Substitutions in an antibody Fv against a HigA2-like protein

A lysine set between two phenylalanines marks the site on the target, a HigA2-like helix-turn-helix domain-containing protein from Pseudomonadota. Every structure and every statement about binding here comes from computation, not measurement.

Target sequence: MKNTKSVHITPVGGNVFLDLGFEPKEAALLKANSDRIISEKLAIKDSLMTELSVWIDTKKLKQAEAAEILGVTRPRVSDVINKKAFKFTIDALVDMLARTGKHVHLSVH

Starting Fv: VH: QVQLVQSGAELKKPGASVKLSCKASGYTFTDYDISWVKQATGQGLEWIGEIFLEEDQSYYNEKFKGRATLTADKSTSTAYMELRSLRSEDSAVYFCAREGDTGGLGIWGTGTTVTVSS VL: DIQMTQSPSSLSASVGDRVTITCKASDHIKNDLAWYQQKPGQAPRLLISGASSLQTGVPSRFSGSGTGKDYTLTISSLQPEDFATYYCQQDRTPQVTFGGGTKVEIK

The two are predicted to dock like this:
Amino acid sequence: MKNTKSVHITPVGGNVFLDLGFEPKEAALLKANSDRIISEKLAIKDSLMTELSVWIDTKKLKQAEAAEILGVTRPRVSDVINKKAFKFTIDALVDMLARTGKHVHLSVH
Amino acid sequence: QVQLVQSGAELKKPGASVKLSCKASGYTFTDYDISWVKQATGQGLEWIGEIFLEEDQSYYNEKFKGRATLTADKSTSTAYMELRSLRSEDSAVYFCAREGDTGGLGIWGTGTTVTVSS
Amino acid sequence: DIQMTQSPSSLSASVGDRVTITCKASDHIKNDLAWYQQKPGQAPRLLISGASSLQTGVPSRFSGSGTGKDYTLTISSLQPEDFATYYCQQDRTPQVTFGGGTKVEIK
């Protein structure tokens, strides 16, 4: 049994840093930075899933055929097409792209 | 034929724990994730959590976090849900369900009735 | 969490009627919506996934539509076996949620 890292889920519109006792102004800044990091990770996953979806469309693959080539199950192919980012790590998406013959290059500014 | 066979009815006292089983057959167990869903008598459906069998990772409904634990035994193709610190409002039918190929929960067990009474 | 508001909570209809059930999400779910049918004493049955994709073995009188936050299940000509409770469900987020259900009763 593997424990998932426990993350306090703040209610919609709430601020976990206020719950941890930070002053309101500091809590707002910490929340903004945390939200930015999460947004950046989601954008990377979205780009990778978009490339996979384009590849599936370009090769005119059925989901079962795509699953076999990508080394995943059929529901994971459906998840890629529907952009369900929480179903994947960036590592998993890069591994899937590698099986298409595409090369992933990273730019940081 | 894909099947999810659930364990038999349970009668428990408040404060006890229960561990429900869900045995899968007819497909490769680790290929599909398993969810657990609660339905109290005359009530709607409430998602408890999902175990991602390939990743060994689980997500839980916040209402059950800390009391519910999802596990699986890959050698027997069996998923488990343990619910601790039982209360009378935990009396319900508990379903296990396998994800569908294109979303949703495509295969359901027949449910296990848990009754919590003083 | 994304809350699913289903309406109506119940309806009465006659065999042959067109029945429409709506489901509104509190945030955009990008068609990650499923519809289920449940009869008393039974497990739910998946009818539609992806907002509009009819599951194998489900009669063509069932259809799903919608985008964004607003989704609809339609039964084009109600049959005796369709009297049941219907649920919507989103799985766009890890916190999966169901609608409150719509009971379809014979008039």

Numbering is sequential along each chain, not by an antibody scheme. Antibody residues are marked heavy-chain or light-chain, and unmarked residues belong to the target. Each step is compared with the parent sequence, the best design up to that point.

At the outset, heavy-chain Asp33, Glu50, Glu99 and Asp101 form salt bridges among the target's Arg74, Arg76 and Lys87, and heavy-chain Phe52 lies against Lys87. Light-chain Asp91 pairs with Lys84, while light-chain Arg92 hydrogen-bonds to the backbone of Asn82 and Lys83.

The first step makes heavy-chain D56P and Q57M, and recognition of the target is predicted to improve. Neither original CDR-H2 residue holds a steady contact, nor does the proline, but the methionine settles against Lys87 and Phe88. Its flexible, nonpolar side chain plausibly suits the lysine stem and aromatic ring, though the proline may contribute by stiffening the loop. Heavy-chain Tyr59 also gains a hydrogen bond to the Phe86 backbone. Both substitutions are kept.

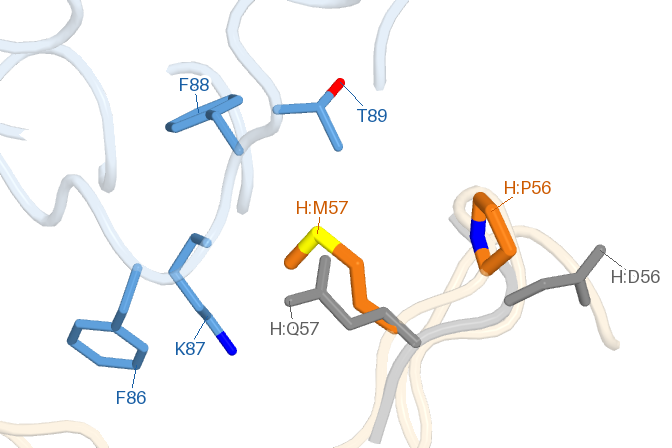
Heavy-chain Q57M and D56P near Phe86, Lys87, Phe88 and Thr89, with old side chains gray, new ones orange and target residues blue. The close-ups each come from a single predicted structure, whose polar contacts are dashed; only those that persist from model to model count as bonds in the text.

Modelled with the target, the variant with heavy-chain E55F and T102D and light-chain P94E appears a stronger binder. Heavy-chain Glu55 only grazes Thr89 and Ala92, whereas phenylalanine covers Arg76, Phe88 and Ala92. Heavy-chain Asp102 exchanges a marginal contact with Ser78 for a salt bridge to Arg74, and light-chain position 94 stays against Phe86. Added burial and charge pairing may both help. All three are carried forward.

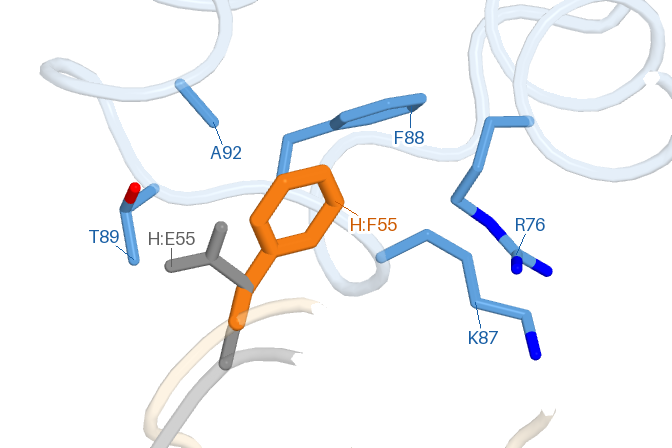
Heavy-chain E55F among Arg76, Lys87, Phe88, Thr89 and Ala92.

The binder carrying heavy-chain F52R and light-chain T93S is predicted to underperform the parent sequence. The ring that rests on Phe86 and Lys87 gives way to an arginine that pairs with Asp79 and bonds to the Lys87 backbone. Its positive charge, however, sits beside Arg76 and Lys87, and repulsion may outweigh those gains. Light-chain position 93 only brushes Phe86 either way. Neither substitution is kept.

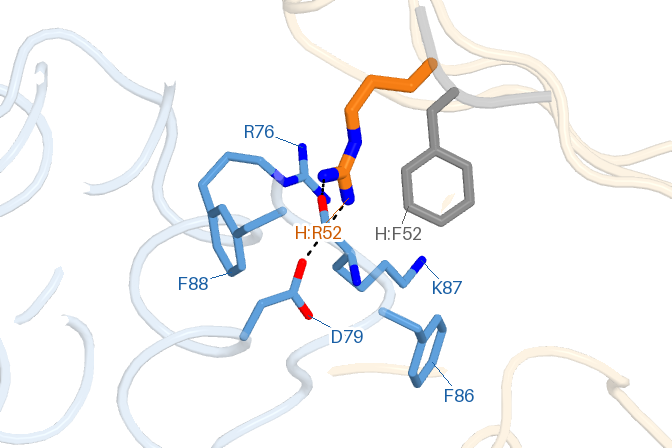
Heavy-chain F52R with Arg76, Asp79, Phe86 and Lys87.

Against the target, the heavy-chain F55Y and E99N variant is computed to perform about on par with the parent sequence, which stays. The tyrosine adds hydrogen bonds to Arg76 and the Lys87 backbone, while the neutral asparagine gives up the salt bridge to Arg76. The pose shifts, and gains and losses may cancel.

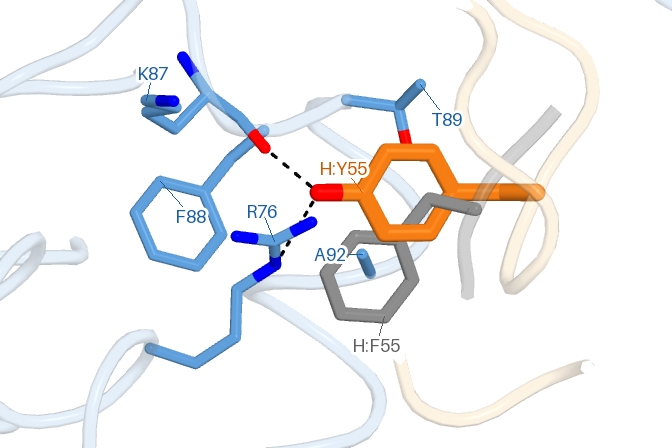
Heavy-chain F55Y beside Arg76, Lys87, Phe88 and Ala92.

Heavy-chain Y59R with light-chain D32I is probably indistinguishable from the parent sequence in predicted binding, and is not adopted. The arginine still leans on Phe86 but loses the backbone hydrogen bond and brings like charge near Lys87. The isoleucine contacts Asn82 and Lys84 without the former salt bridge to Lys84, and light-chain Arg92 releases Asn82. The contacts do not explain why these losses are tolerated.

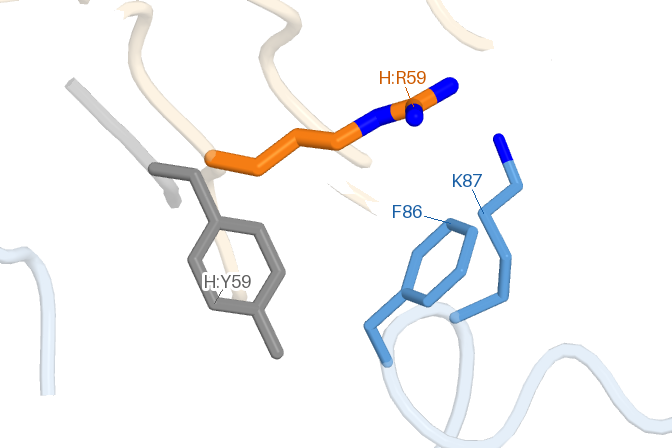
Heavy-chain Y59R next to Phe86 and Lys87.

The complex with heavy-chain D31Q, F55Q and Y59V is expected to hold about as tightly as that of the parent sequence, which is retained. Heavy-chain Gln31 keeps the contact with Thr73. Heavy-chain Gln55 leaves Arg76, stays on Phe88 and Ala92, and bonds through its amide to the backbone of Lys87 and Thr89. This may compensate for the short valine, which no longer reaches Phe86.

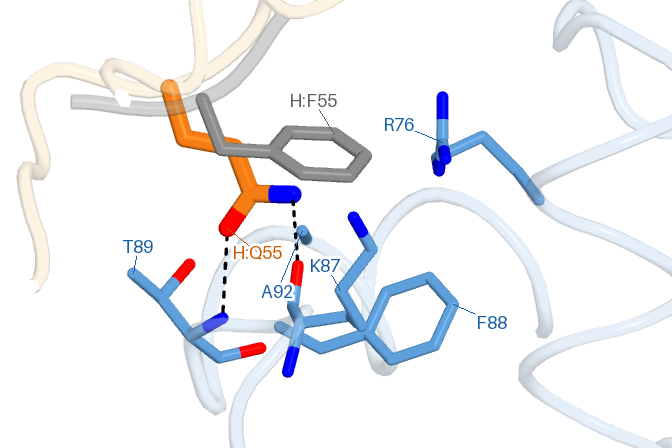
Heavy-chain F55Q with Lys87, Phe88, Thr89 and Ala92.

Should heavy-chain E99P and light-chain R92F be made, predicted recognition deteriorates sharply. The proline cannot maintain the salt bridge to Arg76, and the phenylalanine side chain cannot donate a hydrogen bond to the Asn82 backbone. Both make only glancing contacts in a shifted pose. Losing a polar anchor on each chain may explain the size of the drop, and the pair is discarded.

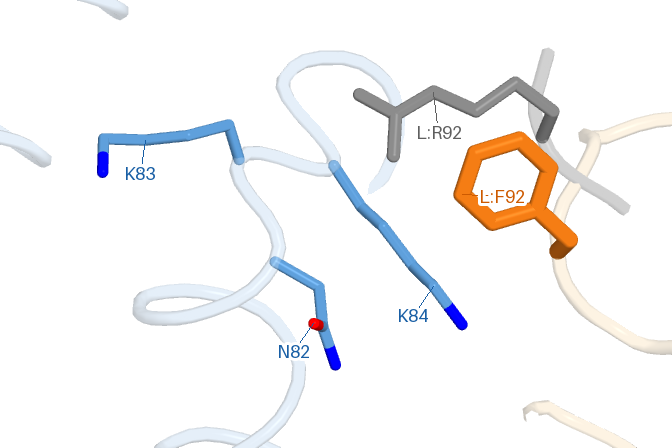
Light-chain R92F near Asn82, Lys83 and Lys84.

The light-chain R92Q and E94D variant, modelled in the complex, seems a weaker binder and is set aside. The aspartate rests on Phe86 as the glutamate does, but the glutamine loses the bond to Asn82 and merely skims Phe86. The reach of arginine may matter here, although its replacement is not tested alone.

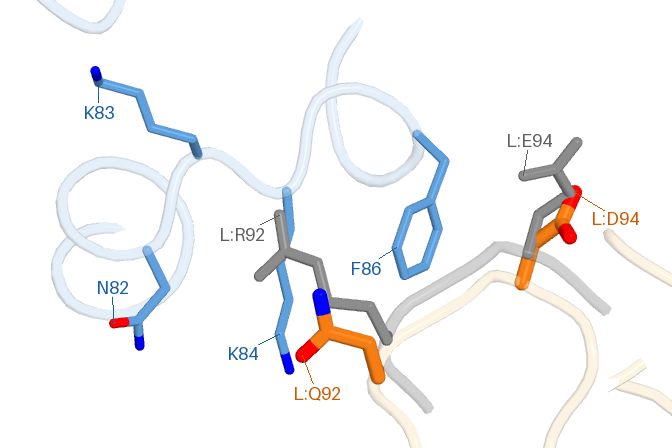
Light-chain R92Q and E94D with Asn82, Lys83, Lys84 and Phe86.

Carrying heavy-chain D31Y and F52E, the binder is predicted to fall far short of the parent sequence. The tyrosine preserves contact with Thr73, and the glutamate replaces aromatic packing on Phe86 and Lys87 with a salt bridge to Lys87. The pose moves, and heavy-chain Glu54 loses Thr73 and Arg76. Another carboxylate may be a poor exchange for nonpolar surface in an already acidic region. Neither substitution is retained.

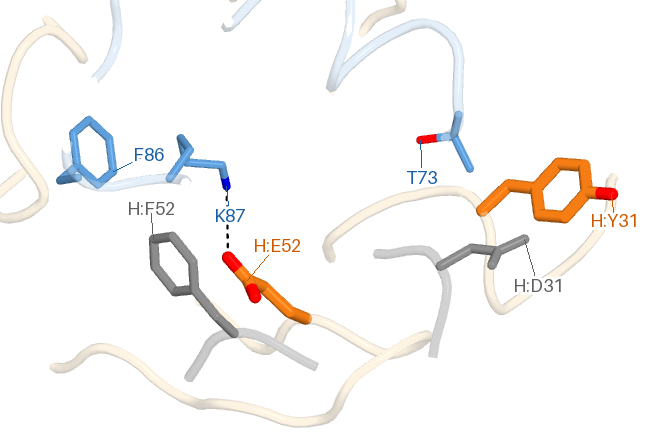
Heavy-chain D31Y and F52E with Thr73, Phe86 and Lys87.

The variant with heavy-chain F52D and light-chain D91Y performs worse than the parent sequence in the model and is dropped. The short aspartate scarcely reaches Lys87, leaving the ring's packing unreplaced. The tyrosine keeps a backbone hydrogen bond with Lys84 but forfeits the salt bridge. Either loss could contribute, as could the accompanying shift in pose.

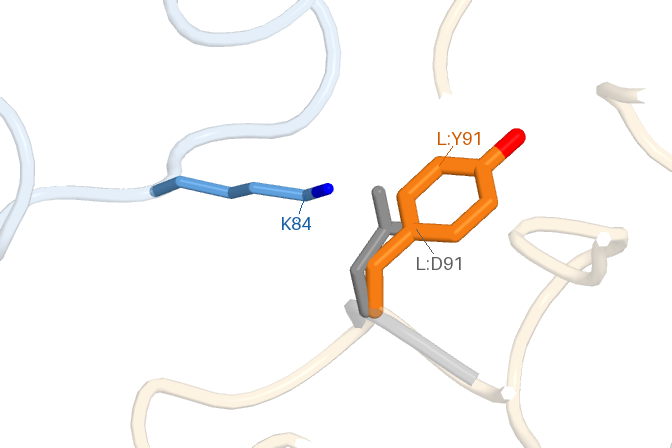
Light-chain D91Y beside Lys84.

Heavy-chain E50I with light-chain T93D is predicted to be looser than the parent sequence and is not kept. The isoleucine removes a salt bridge to Lys87 and offers little contact in return, while light-chain position 93 remains at the fringe of Phe86. The lost charge pair is the visible change, but this step cannot establish it as the cause.

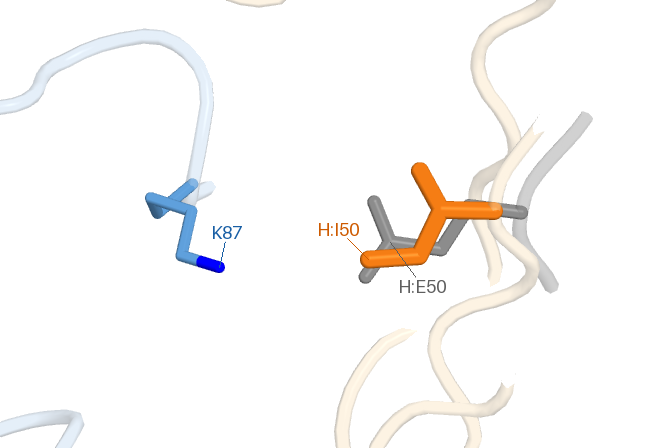
Heavy-chain E50I beside Lys87.

The heavy-chain D33Q and E50G variant forms a complex computed to be about as tight as that of the parent sequence, which stands. Salt bridges to Lys87 disappear from both positions, along with that from heavy-chain Asp33 to Arg76, while heavy-chain Phe52 gains contact with Arg76. These bridges thus appear dispensable, and the preceding decline may instead reflect the branched isoleucine or the light-chain aspartate.

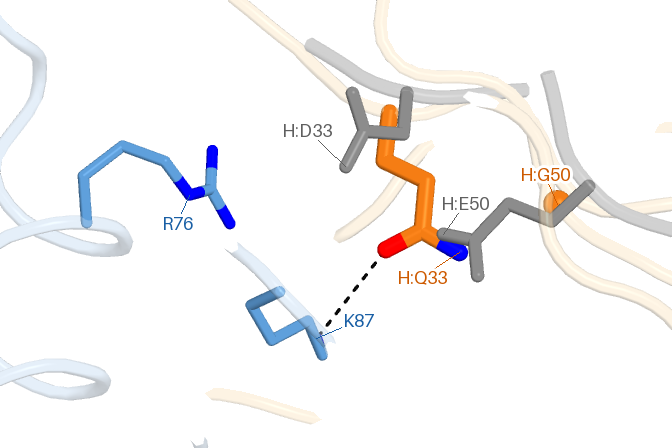
Heavy-chain D33Q and E50G with Arg76 and Lys87.

If heavy-chain Y32H, F52L and F55L are made, recognition is expected to deteriorate. The histidine loses a faint contact with Pro75, heavy-chain Leu52 moves from Phe86 and Lys87 to Arg76, and heavy-chain Leu55 no longer covers Phe88 and Ala92. In the altered pose, heavy-chain Glu99 also parts from Arg76. Shrinking three aromatic residues together may remove too much packing, and the set is rejected.

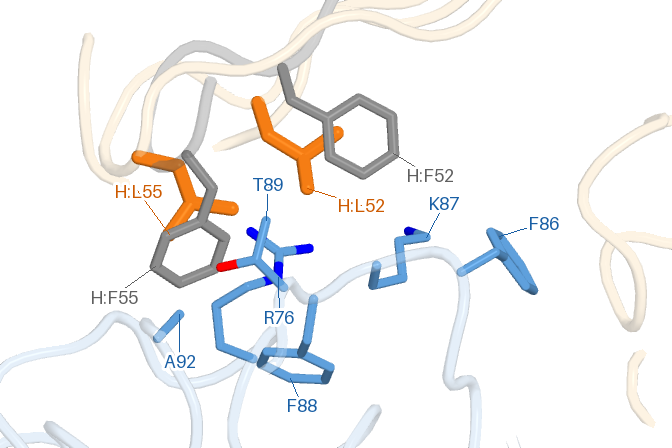
Heavy-chain F55L and F52L among Arg76, Phe86, Lys87, Phe88 and Ala92.

Modelled on the target, the variant with heavy-chain G100L and light-chain R92S and T93V looks a much weaker binder and is abandoned. The leucine and valine, like their predecessors, hardly meet Pro75 and Phe86, respectively. The serine loses the bond to Asn82. Contacts alone do not account for so large a decline, and replacing glycine may also strain CDR-H3.

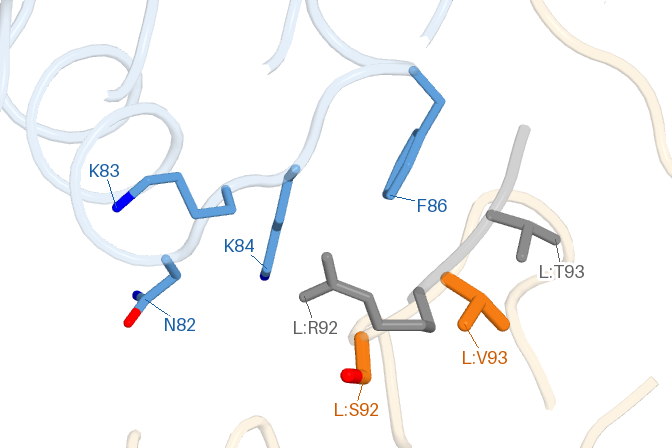
Light-chain R92S and T93V near Asn82, Lys83, Lys84 and Phe86.

The binder bearing heavy-chain D31Y and E99Y is predicted to underperform the parent sequence by a wide margin, so neither is kept. Contact with Thr73 persists, but heavy-chain Tyr99 trades the Arg76 salt bridge for a slight touch on Lys87. Since asparagine is tolerated there in another combination, bulk at either substituted position may matter more than that bridge.

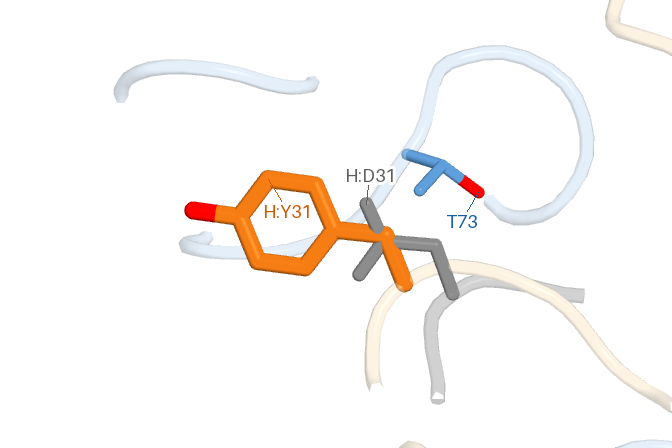
Heavy-chain D31Y beside Thr73.

Against the target, heavy-chain F55E and D101E with light-chain T93S are computed to perform roughly level with the parent sequence, which remains in place. Heavy-chain Glu55 exchanges the ring's broad packing for contact and a hydrogen bond with Thr89, perhaps a partial compensation. Heavy-chain Glu101 loses a backbone hydrogen bond with Arg74, and the pose shifts.

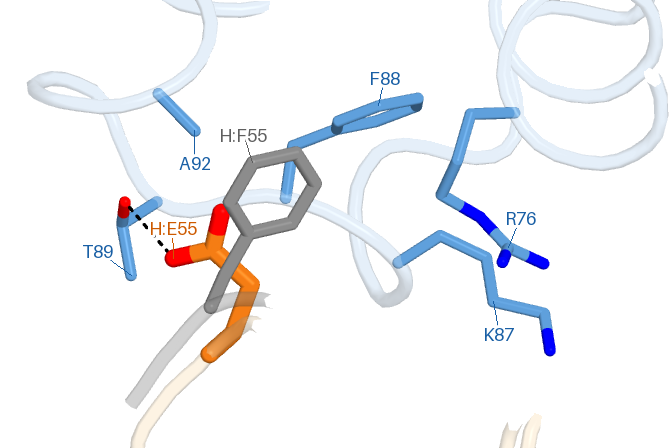
Heavy-chain F55E with Arg76, Phe88, Thr89 and Ala92.

Heavy-chain F52L with D101E is predicted to be tighter than the parent sequence, and both are adopted. The leucine keeps Lys87 but leaves Phe86, and the glutamate again gives up the backbone bond with Arg74. Heavy-chain Tyr32 now lies against Thr73 and Pro75, and heavy-chain Phe55 reaches Thr89, while heavy-chain Glu54 loses Thr73 and Arg76. The benefit may come from this redistributed packing. Both substitutions appear earlier without a gain, in variants lacking heavy-chain Phe55, which suggests that context matters.

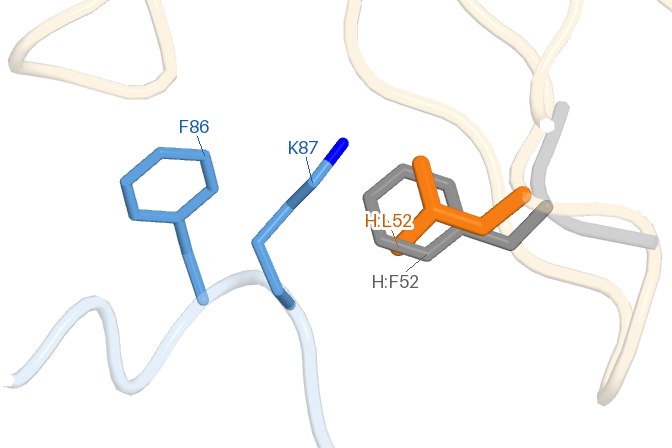
Heavy-chain F52L next to Phe86 and Lys87.

This variant is the best overall, combining heavy-chain F52L, E55F, D56P, Q57M, D101E and T102D with light-chain P94E. Its predicted binding is far better than that of the starting Fv, with moderate confidence in the modelled interface.

Final Fv: VH: QVQLVQSGAELKKPGASVKLSCKASGYTFTDYDISWVKQATGQGLEWIGEILLEFPMSYYNEKFKGRATLTADKSTSTAYMELRSLRSEDSAVYFCAREGEDGGLGIWGTGTTVTVSS VL: DIQMTQSPSSLSASVGDRVTITCKASDHIKNDLAWYQQKPGQAPRLLISGASSLQTGVPSRFSGSGTGKDYTLTISSLQPEDFATYYCQQDRTEQVTFGGGTKVEIK

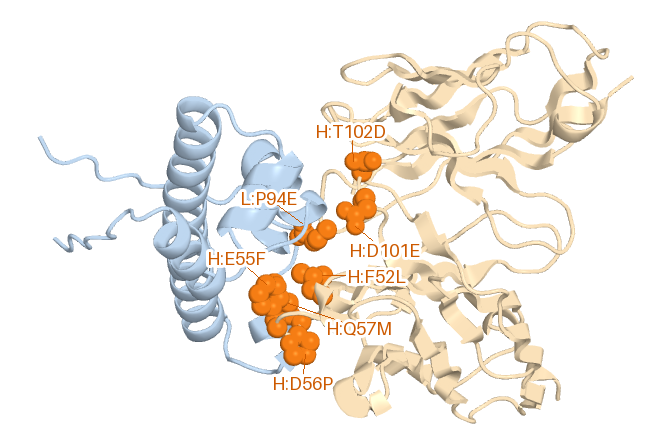
The whole final complex, with the target pale blue, the binder pale orange and side chains that differ from the start as orange spheres.

The predictions favor an acidic binding surface interspersed with nonpolar packing. Heavy-chain Asp102 meets Arg74, heavy-chain Glu99 meets Arg76, and light-chain Asp32 and Asp91 meet Lys84. Heavy-chain Asp33 and Glu50 pair with Lys87, although these and several other bridges can be lost without evident cost. Heavy-chain position 52 does best with leucine or phenylalanine against Lys87. Heavy-chain position 55 suits phenylalanine over Phe88 and Ala92, with hydrogen-bonding alternatives tolerated. Heavy-chain Tyr32 covers Thr73 and Pro75, and heavy-chain Tyr59 and light-chain Glu94 flank Phe86. Light-chain Arg92, which reaches the Asn82 backbone, is worth preserving, since every variant replacing it fares worse.

The predictions disfavor either charge at heavy-chain position 52, proline or tyrosine at heavy-chain position 99, and tyrosine at heavy-chain position 31. Each of these preferences is inferred from combined substitutions. Even against so basic a site, a new salt bridge does not by itself promise better predicted binding.